# Fitting a Small Binder to a Strand, a Helix and a Loop

The target is UDP-4-amino-4,6-dideoxy-N-acetyl-beta-L-altrosamine N-acetyltransferase from Nitrincola, an enzyme that transfers an acetyl group to an amino sugar.

Target sequence: MTNKDLPLLLTWRNHPDIRKFMYTQHEITLSEHQNWFDKVSRDPTRQLLLYYDYYNPVGFCQFTINKHRAEWGFYLSPEATTGAGTRLGKTALNYAFDEMQLHKVSGEALDFNLPSVKFHRKLGFVDEGCLRDHAEIDGKYYDIYCFGLLKTEWHSKREKL

Starting binder, 63 residues: MEFTVEELRELARKIAYKNGEPLMIPISPNQIEAMKKKLESLRDKFPESYEENLKIFEKRLKQ

Folding the sequences together gives this model.
Amino acid sequence: MTNKDLPLLLTWRNHPDIRKFMYTQHEITLSEHQNWFDKVSRDPTRQLLLYYDYYNPVGFCQFTINKHRAEWGFYLSPEATTGAGTRLGKTALNYAFDEMQLHKVSGEALDFNLPSVKFHRKLGFVDEGCLRDHAEIDGKYYDIYCFGLLKTEWHSKREKL
Amino acid sequence: MEFTVEELRELARKIAYKNGEPLMIPISPNQIEAMKKKLESLRDKFPESYEENLKIFEKRLKQ
Repeated sequence: MTNKDLPLLLTWRNHPDIRKFMYTQHEITLSEHQNWFDKVSRDPTRQLLLYYDYYNPVGFCQFTINKHRAEWGFYLSPEATTGAGTRLGKTALNYAFDEMQLHKVSGEALDFNLPSVKFHRKLGFVDEGCLRDHAEIDGKYYDIYCFGLLKTEWHSKREKL
Repeated sequence: MEFTVEELRELARKIAYKNGEPLMIPISPNQIEAMKKKLESLRDKFPESYEENLKIFEKRLKQ
């Protein structure tokens, strides 16, 4: 094991409450997870981050960077308490805009992932479209909601959170 | 005097925890420069915690 956090991330990723919102629905093996980590660790466009709320890891966040914009993805520990999502989001966006100097962060959510849709709007993301029947999961089609957030919009919004 | 990525992560984690600071920290081996920058920001924000924890880590490495 090249990273001590991989078993923890695997446990979170395979938890039913997390897995049900993922495009890949099957349980991930340790081998698949290790192969994924090895691949993304060599990709200079990928930033992988662990979020700590006090002394325990409570979430995972990743960015896929294209110049000064990035797509983000995240999930919380199933054990995370109320408010942890907002704290993760605030910390991750500060990292993106202040430390990585990005101009824009974009995100997406499956139409039935209502917590993610609500979360993006709470953080001040702007609705940027709906990709109709864009995801196919187990033979069924779902819309994908698209969100965007500019650096200046985040700097204004974070003062109100 | 070179810390591994894991040692840098632990140092940052301890500084952030002691000061109640939420922490977003790189976990990939190829992100060592990002990790160093994160630790520099924690040093600037919490210089006494940084120095205390750095001394502990340096002492441990010399054992």

The target site sets three chemical problems side by side. A strand running from Gln47 to Tyr52 offers backbone groups that want hydrogen-bonding partners. Beside it lies a greasy patch formed by Leu49, Cys61, Leu88, Thr91, Ala92 and Tyr95. Around these sit polar and charged features: Asp5, Ser41, Arg42 and Glu99, with Tyr54 and Tyr55 at one end. The starting binder lays its own short strand, Leu23 to Pro26, along the target's strand, and flanks it with helices and a loop.

Structures and binding changes alike are a computer model's predictions; nothing here was measured. Replacements such as p.Lys37Arg are always in the binder. Each set was made on the working design, meaning the best version so far, and was kept only if it improved the prediction. The replacements come first in each account, so the reader can guess before reading on.

## p.Lys37Arg, p.Lys38Ser and p.Ser41Ile

These three sit on the binder's second helix. Lys38 packed against the target's Tyr95 and formed a salt bridge with its Glu99, while Lys37 and Ser41 had no steady contact. Computed binding stayed about level, so the working design was unchanged. Ser38 kept a hydrogen bond to Glu99, Ile41 packed against the same residue, and Arg37 only grazed it. The new contacts may have offset the lost salt bridge.

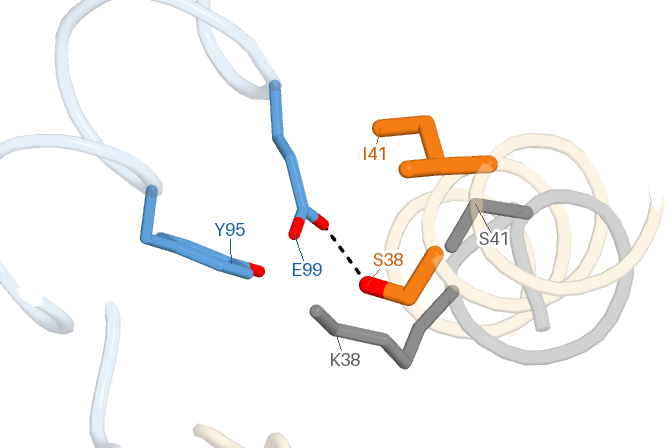
Binder p.Lys38Ser and p.Ser41Ile near target Tyr95 and Glu99, with the old side chains gray, the new ones orange and the target's residues blue. Each close-up shows one of several predicted models, with close polar atoms joined by dashes; the text follows the consensus of the predictions, so the two can differ.

## p.Arg9Tyr and p.Tyr17Phe

Both residues lie on the first helix. Arg9 made a salt bridge with the target's Asp5, and Tyr17 packed against Tyr54 and Tyr55. The pair was predicted to be severely damaging, and the working design stood. The model no longer placed the binder reliably, so no new contacts can be read. Tyrosine cannot replace arginine's positive charge opposite Asp5, which probably contributed, but the two changes were not separated.

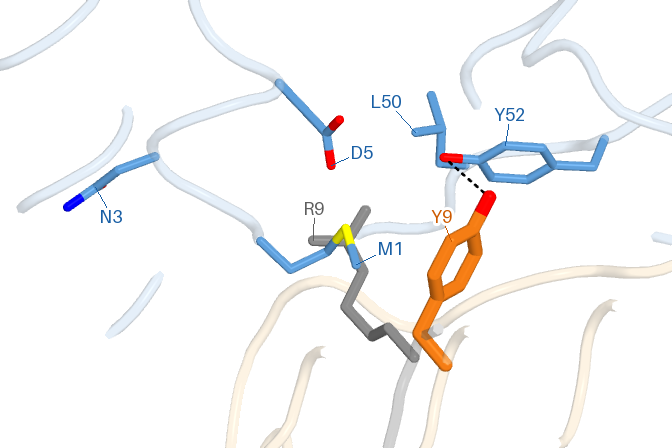
Binder p.Arg9Tyr near target Met1, Asn3, Asp5, Leu50 and Tyr52.

## p.Lys14Phe, p.Gly20Lys and p.Asn53Ala

None of these positions, on the first helix, in the following loop and on the third helix, had a steady target contact. The set was predicted to be tolerated, with no real change in binding, and was not carried forward. Lys20 gained packing against the target's Tyr54, while Phe14 and Ala53 still touched nothing. One added contact at the rim evidently did not amount to a predicted gain.

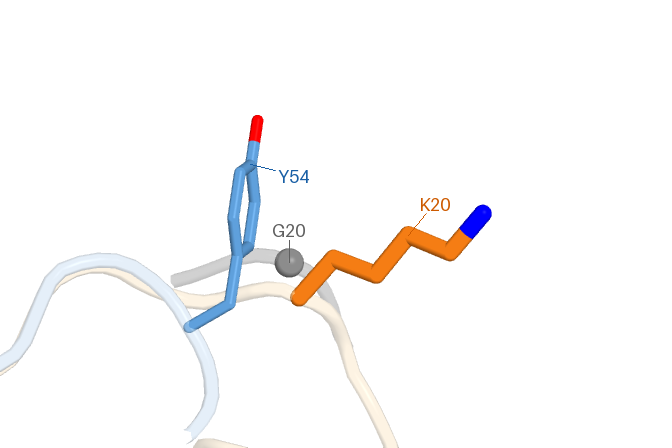
Binder p.Gly20Lys near target Tyr54.

## p.Pro22Asn, p.Ile27Thr and p.Gln31Asp

Pro22 only brushed the target's Tyr51, Tyr52 and Thr91. Ile27 packed on Leu48, Leu50 and Phe60, while its backbone bonded to Asn3 and to the backbone of Leu48. Gln31 hydrogen-bonded to Gln47 and to the backbone of Leu48. Together the replacements were expected to give a far weaker binder, and were dropped. The predicted complex lost its definition. Threonine is smaller and more polar than isoleucine, a plausible handicap among greasy neighbors, though the set does not isolate it.

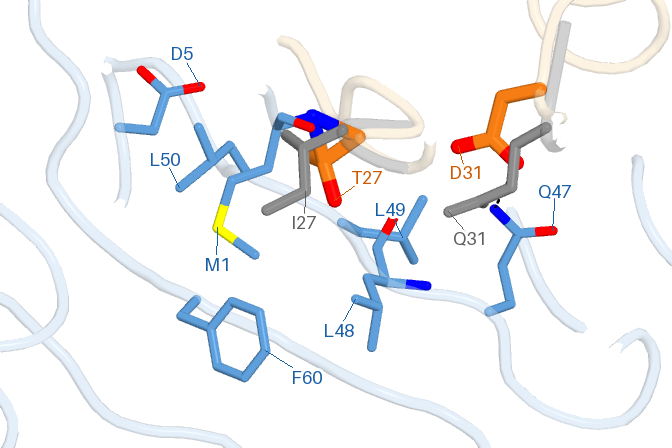
Binder p.Ile27Thr and p.Gln31Asp near target Gln47, Leu48, Leu49, Leu50 and Phe60.

## p.Leu23Ile and p.Met24Gln

These are neighbors on the binder's strand. Leu23 paired backbone to backbone with the target's Tyr52 and packed on it. Met24 filled the greasy patch, touching Leu49, Tyr51, Cys61, Thr91, Ala92 and Tyr95. Computed binding went down sharply, so the working design remained as it was. No trustworthy arrangement emerged. Placing glutamine's polar amide in a mostly nonpolar pocket is the likelier cause, but Ile23 changed at the same time.

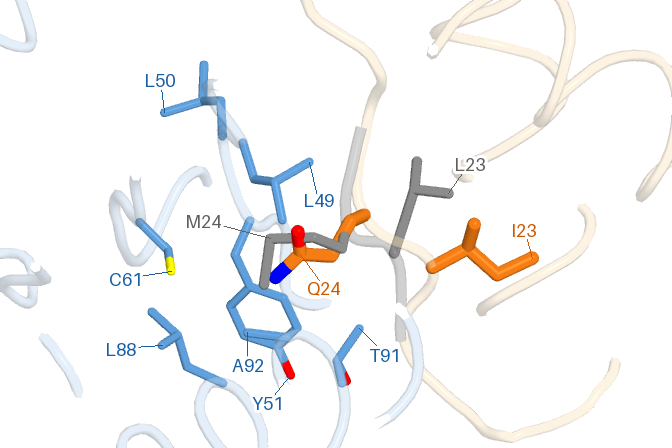
Binder p.Leu23Ile and p.Met24Gln near target Leu49, Tyr51, Cys61, Leu88, Thr91 and Ala92.

## p.Tyr17Leu and p.Lys38Arg

Tyr17 still packed on the target's Tyr54 and Tyr55, and Lys38 on Tyr95 with its salt bridge to Glu99. The double replacement was predicted to bind more weakly and was set aside. Leu17 touched the same two tyrosines, and Arg38 kept the salt bridge but lost Tyr95. Elsewhere, Leu23 and Ile25 each lost a packing contact with the target's strand, which may account for part of the drop.

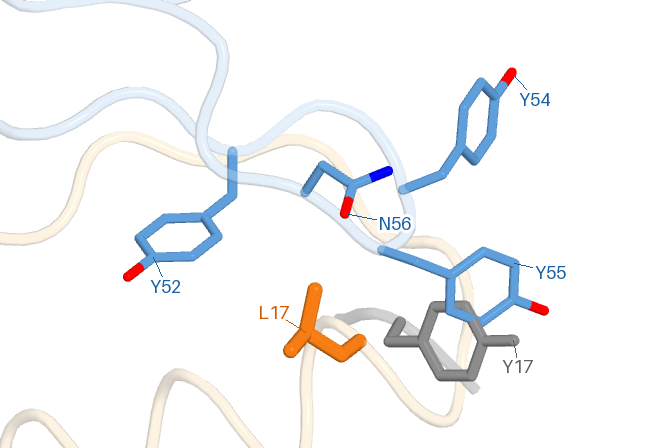
Binder p.Tyr17Leu near target Tyr52, Tyr54, Tyr55 and Asn56.

## p.Arg13Met, p.Leu23Met and p.Ser28Gln

Arg13 packed on the target's Tyr52, as did Leu23, which also paired with its backbone. Ser28, in the loop after the strand, packed on and hydrogen-bonded to Ser41. This set was expected to be a weaker binder, and nothing was kept. Met13 reached Tyr55 as well as Tyr52, Met23 kept only the backbone pairing, and Gln28 bonded to the backbone of Val40, Arg46 and Leu48. More hydrogen bonds did not mean better predicted binding; the contacts alone do not say why.

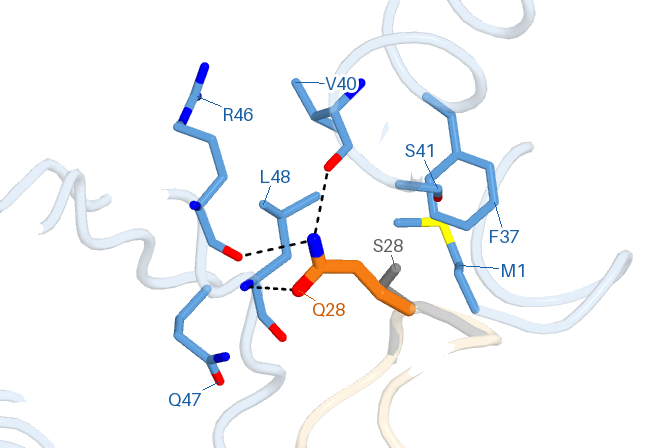
Binder p.Ser28Gln near target Phe37, Val40, Ser41, Arg46, Gln47 and Leu48.

## p.Val5Phe, p.Tyr17Glu and p.Asn53Ile

Val5 and Asn53 made no steady contact, while Tyr17 packed on the target's Tyr54 and Tyr55. The combination was predicted to be advantageous, and all three replacements entered the working design. Glu17 touched only Tyr55, and Phe5 and Ile53 still met nothing on the target. Since contacts were lost rather than gained, they do not explain the improvement, and credit cannot be divided among the three.

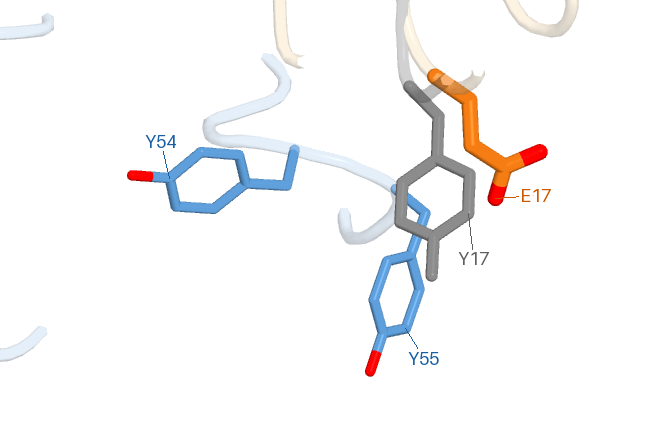
Binder p.Tyr17Glu near target Tyr54 and Tyr55.

## p.Glu17Arg and p.Gln31Glu

In the new working design, Glu17 packed on the target's Tyr55, and Gln31 held Gln47 and the backbone of Leu48. Computed binding barely moved, so neither replacement was adopted. Arg17 packed on Tyr55 just as Glu17 had, despite the opposite charge. Glu31 kept its hydrogen bond to Gln47 but lost the one to Leu48, a loss the model appears to absorb here.

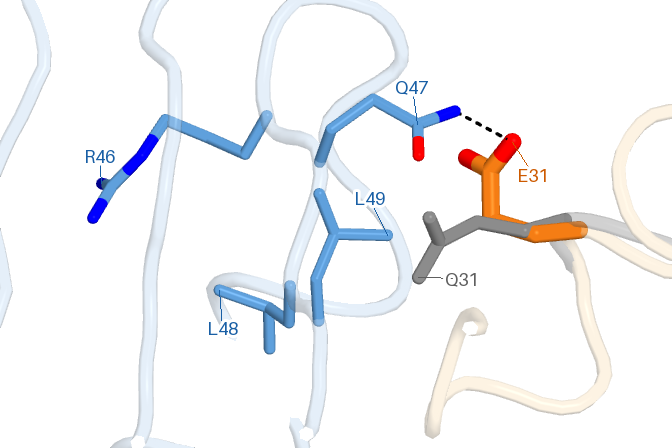
Binder p.Gln31Glu near target Arg46, Gln47, Leu48 and Leu49.

## p.Glu17Tyr, p.Ser28Tyr and p.Gln31Asn

This set restored the original tyrosine at 17, where Glu17 had packed on the target's Tyr55. Ser28 packed on Phe37 and Ser41 and hydrogen-bonded to Ser41; Gln31 gripped Gln47 and Leu48. The result was predicted to bind more weakly, leaving the working design alone. Tyr17 regained Tyr54, and Tyr28 spread over Phe37, Val40, Ser41 and Leu48. Asn31, with its shorter side chain, kept only the bond to Gln47. That loss may have mattered, but the extra contacts elsewhere did not rescue the set.

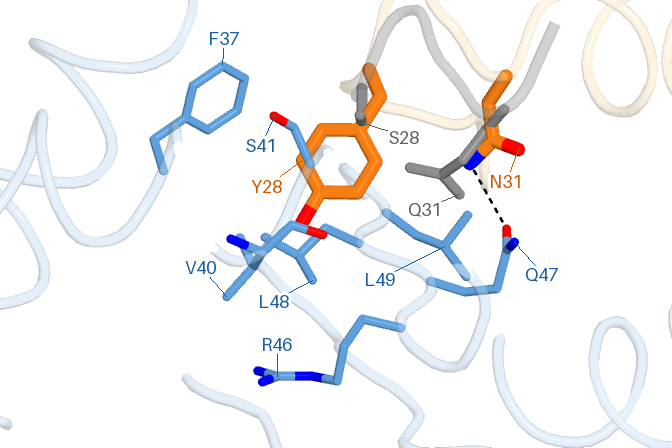
Binder p.Ser28Tyr and p.Gln31Asn near target Phe37, Val40, Ser41, Gln47 and Leu48.

## p.Ala16Gly and p.Lys38Ser

Ala16, on the first helix, touched nothing on the target, and Lys38 now made only its salt bridge with Glu99. With both replaced, computed binding went up, and Gly16 and Ser38 were carried forward. Ser38 hydrogen-bonded to Glu99, Met24 gained packing on Leu88, and Gln31 gained packing on Leu48, while Leu23 lost its packing on Tyr52. Better packing by Met24 may have helped, though which replacement brought it about is unknown.

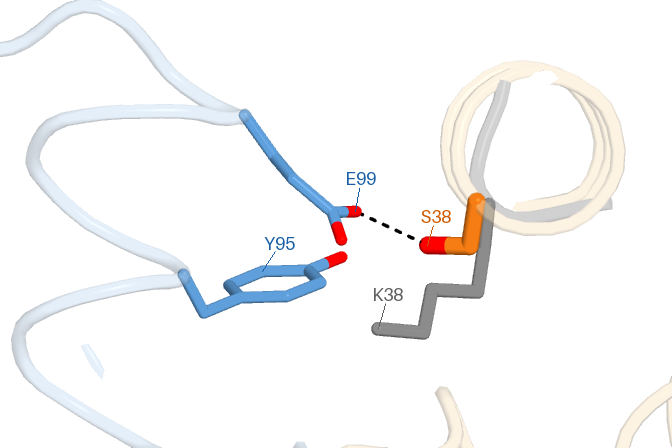
Binder p.Lys38Ser near target Tyr95 and Glu99.

## p.Ile27Val and p.Lys37Arg

Ile27 packed on the target's Phe37, Leu48 and Leu50 and paired with the backbone of Leu48. Lys37 hydrogen-bonded to the backbone of Glu99. The exchange was predicted to be neutral, so the working design kept its isoleucine and lysine. Val27 held every one of those contacts and added Leu49, while Arg37 merely skimmed Glu99. Valine is slightly smaller but equally greasy, which fits the small effect.

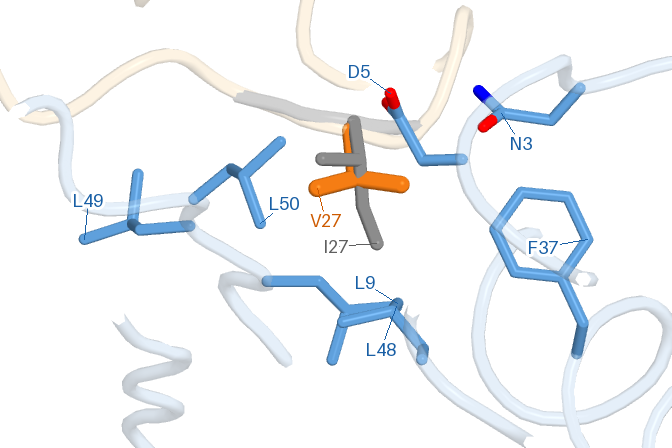
Binder p.Ile27Val near target Phe37, Leu48, Leu49 and Leu50.

## p.Ser28Ala, p.Ser41Ile and p.Leu61Lys

Ser28 packed on the target's Phe37 and Ser41, Ser41 of the binder made slight contact with Glu99, and Leu61, on the third helix, touched nothing. This version was expected to be a stronger binder, and Ala28, Ile41 and Lys61 all joined the working design. Ala28 kept both of its neighbors, Ile41 packed properly on Glu99, and Lys61 remained free of the target. The larger Ile41 may have contributed through that added packing, but the set does not isolate it.

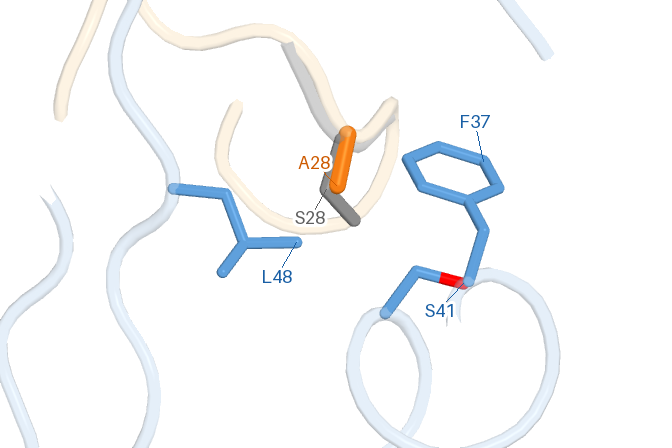
Binder p.Ser28Ala near target Phe37, Ser41 and Leu48.

## p.Ile25Phe and p.Asn30Lys

Ile25, on the binder's strand, paired with the backbone of the target's Leu50 and packed on Tyr52. Asn30 hydrogen-bonded to the backbone of Ser41. The two replacements were predicted to be highly damaging and were rejected. Phe25 preserved both contacts, but Lys30 lost its hydrogen bond and lay loosely by Ser41 and Arg42. Met24 also lost Leu88. Placing a positive lysine beside the target's positive arginine is one likely drawback; the bulk of Phe25 could be another.

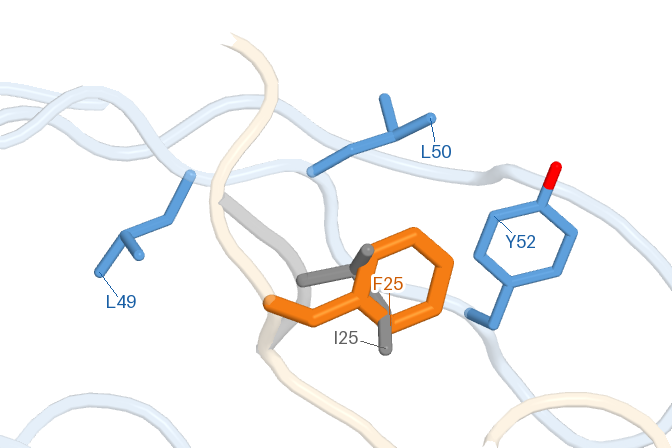
Binder p.Ile25Phe near target Leu49, Leu50 and Tyr52.

## p.Glu21Ser, p.Ile25Val and p.Pro26Glu

Glu21 had no steady contact, Ile25 paired with the target's Leu50 and packed on Tyr52, and Pro26 packed on Leu49. Predicted binding collapsed, and the working design was retained. Val25 kept the old contacts, but Glu26 left Leu49 for Gln47, and Met24 lost Cys61 and Leu88. A charged side chain is a poor substitute for proline against a leucine, which probably hurt, though all three changes arrived together.

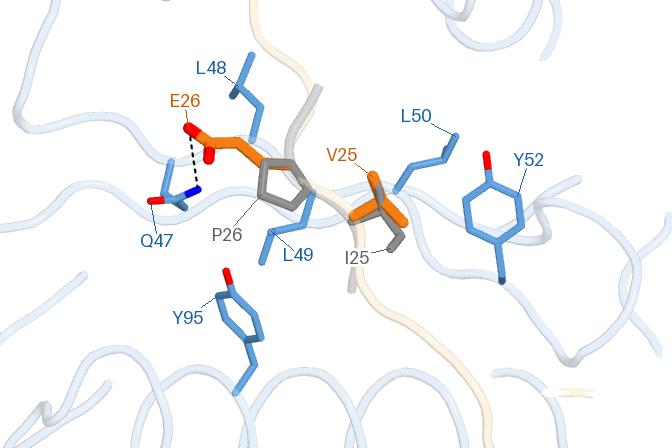
Binder p.Ile25Val and p.Pro26Glu near target Gln47, Leu49, Leu50 and Tyr52.

## p.Arg9Lys, p.Glu21Met and p.Pro26Glu

Arg9 held its salt bridge with the target's Asp5, Glu21 was still without a partner, and Pro26 packed on Leu49. Here too the variant was expected to be a much weaker binder, and no replacement was taken up. The model could not settle on a pose. Lys9 keeps the positive charge, so charge alone cannot explain the loss; Glu26, unfavorable beside a greasy leucine, is a reasonable suspect but not an isolated one.

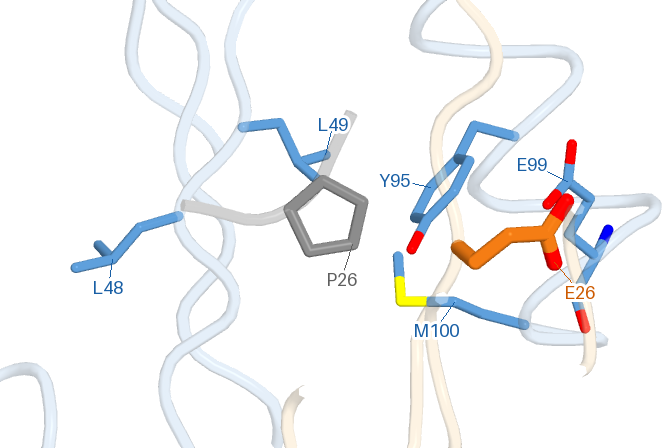
Binder p.Pro26Glu laid onto the earlier design's pose, near target Leu48, Leu49, Tyr95, Glu99 and Met100.

## p.Ile25Leu, p.Pro26Leu and p.Ile27Val

Ile25 and Ile27 paired with the backbones of the target's Leu50 and Leu48, and both packed on nearby side chains; Pro26 between them packed on Leu49. The triple replacement was predicted to bind far more weakly, so all three original residues stayed. The binder's placement became uncertain. Because p.Ile27Val had been nearly neutral alongside p.Lys37Arg, suspicion falls on Leu25 and Leu26, or on the combination. All the new residues are greasy, so polarity is not the explanation.

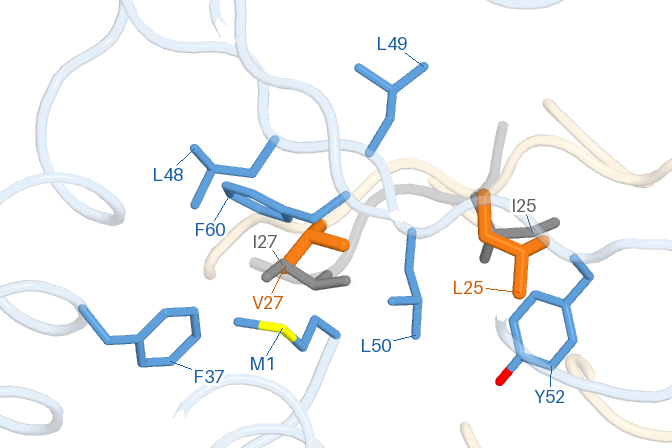
Binder p.Ile25Leu and p.Ile27Val near target Phe37, Leu48, Leu50, Tyr52 and Phe60.

## p.Glu17Lys, p.Asn30Glu and p.Gln31Asp

Glu17 packed on the target's Tyr55, Asn30 bonded to the backbone of Ser41, and Gln31 bonded to Gln47 and the backbone of Leu48. The model scarcely distinguished this version from the working design, which therefore stood. Lys17 still packed on Tyr55, Glu30 packed on Ser41 without the hydrogen bond, and Asp31 kept only Gln47. New packing by Ile27 on Leu49 and Phe60 may have compensated.

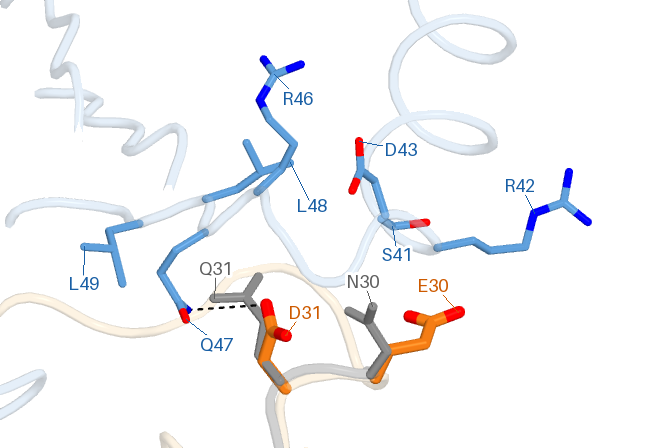
Binder p.Asn30Glu and p.Gln31Asp near target Ser41, Arg42, Gln47 and Leu48.

## p.Pro22Ala, p.Gln31Tyr and p.Ile41Val

Pro22 packed on the target's Tyr51, Gln31 held Gln47 and Leu48, and Ile41 packed on Glu99. Computed binding went down, and none of the three was retained. Ala22 and Val41 kept their contacts, while Tyr31 bonded to the backbone of Arg46 and Leu48 and packed on Arg46, Gln47 and Leu48. Tyr31 lost the side-chain hydrogen bond to Gln47, a possible cost, but the contacts give no full explanation.

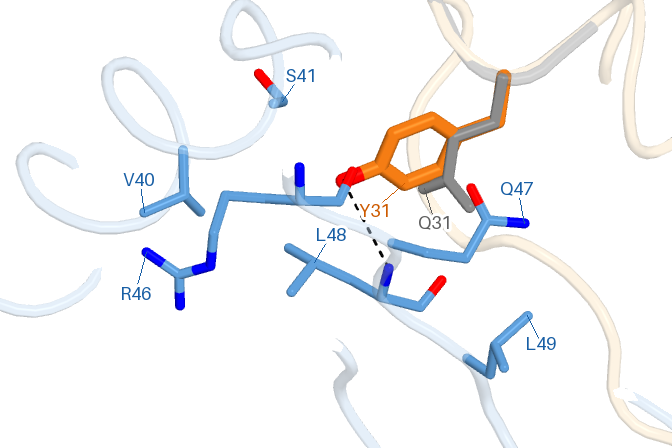
Binder p.Gln31Tyr near target Val40, Ser41, Arg46, Gln47 and Leu48.

## The best design

The last working design is the overall best, and it is predicted to bind far more tightly than the start. It carries p.Val5Phe, p.Ala16Gly, p.Tyr17Glu, p.Ser28Ala, p.Lys38Ser, p.Ser41Ile, p.Asn53Ile and p.Leu61Lys.

Final binder: MEFTFEELRELARKIGEKNGEPLMIPIAPNQIEAMKKSLEILRDKFPESYEEILKIFEKRKKQ

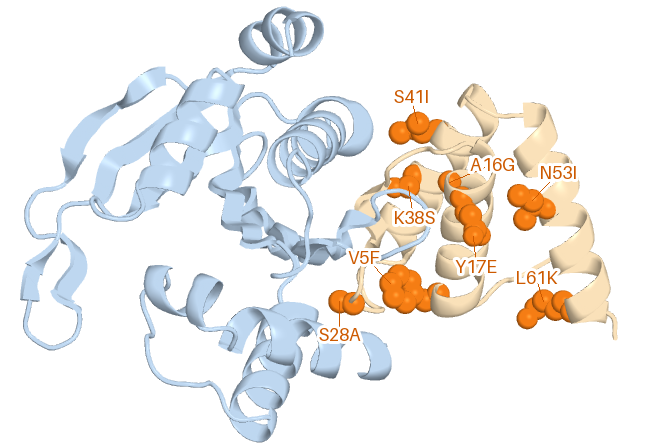
The whole final complex, with the target pale blue, the binder pale orange and the side chains that differ from the start shown as orange spheres.

## What this target wants from a binder

The predictions favor leaving the binder's central strand alone. Leu23, Ile25 and Ile27 pair with the target's strand, Met24 fills the greasy patch, and Pro26 covers Leu49. Every set that altered position 25 or 26 was predicted to lose heavily, even with greasy substitutes, so shape seems to matter as well as polarity. Position 24 favors a flexible, nonpolar side chain over a polar one, on the evidence of a single paired trial. Position 27 accepted valine in one set, while threonine appeared only in a set that failed badly.

Around that core, Arg9 is best kept opposite the target's Asp5, since both sets that changed it fell sharply, though neither isolates it. At position 28, small alanine appeared in an improved set, whereas glutamine and tyrosine appeared in weaker ones despite making more contacts. Position 31 favors glutamine, which reaches both Gln47 and the backbone of Leu48; glutamate was tolerated, aspartate gave mixed results, and asparagine and tyrosine came with losses. At position 30, asparagine or glutamate looks safer than lysine near Arg42.

At the edges, position 17 favors a charged side chain of either sign over tyrosine, phenylalanine or leucine, and serine at 38 with isoleucine at 41 suits Glu99. These lessons come largely from combined replacements, so they are best treated as leads. The broader caution is that adding contacts did not reliably improve predicted binding, and a new side chain is worth little if it disturbs the strand at the center.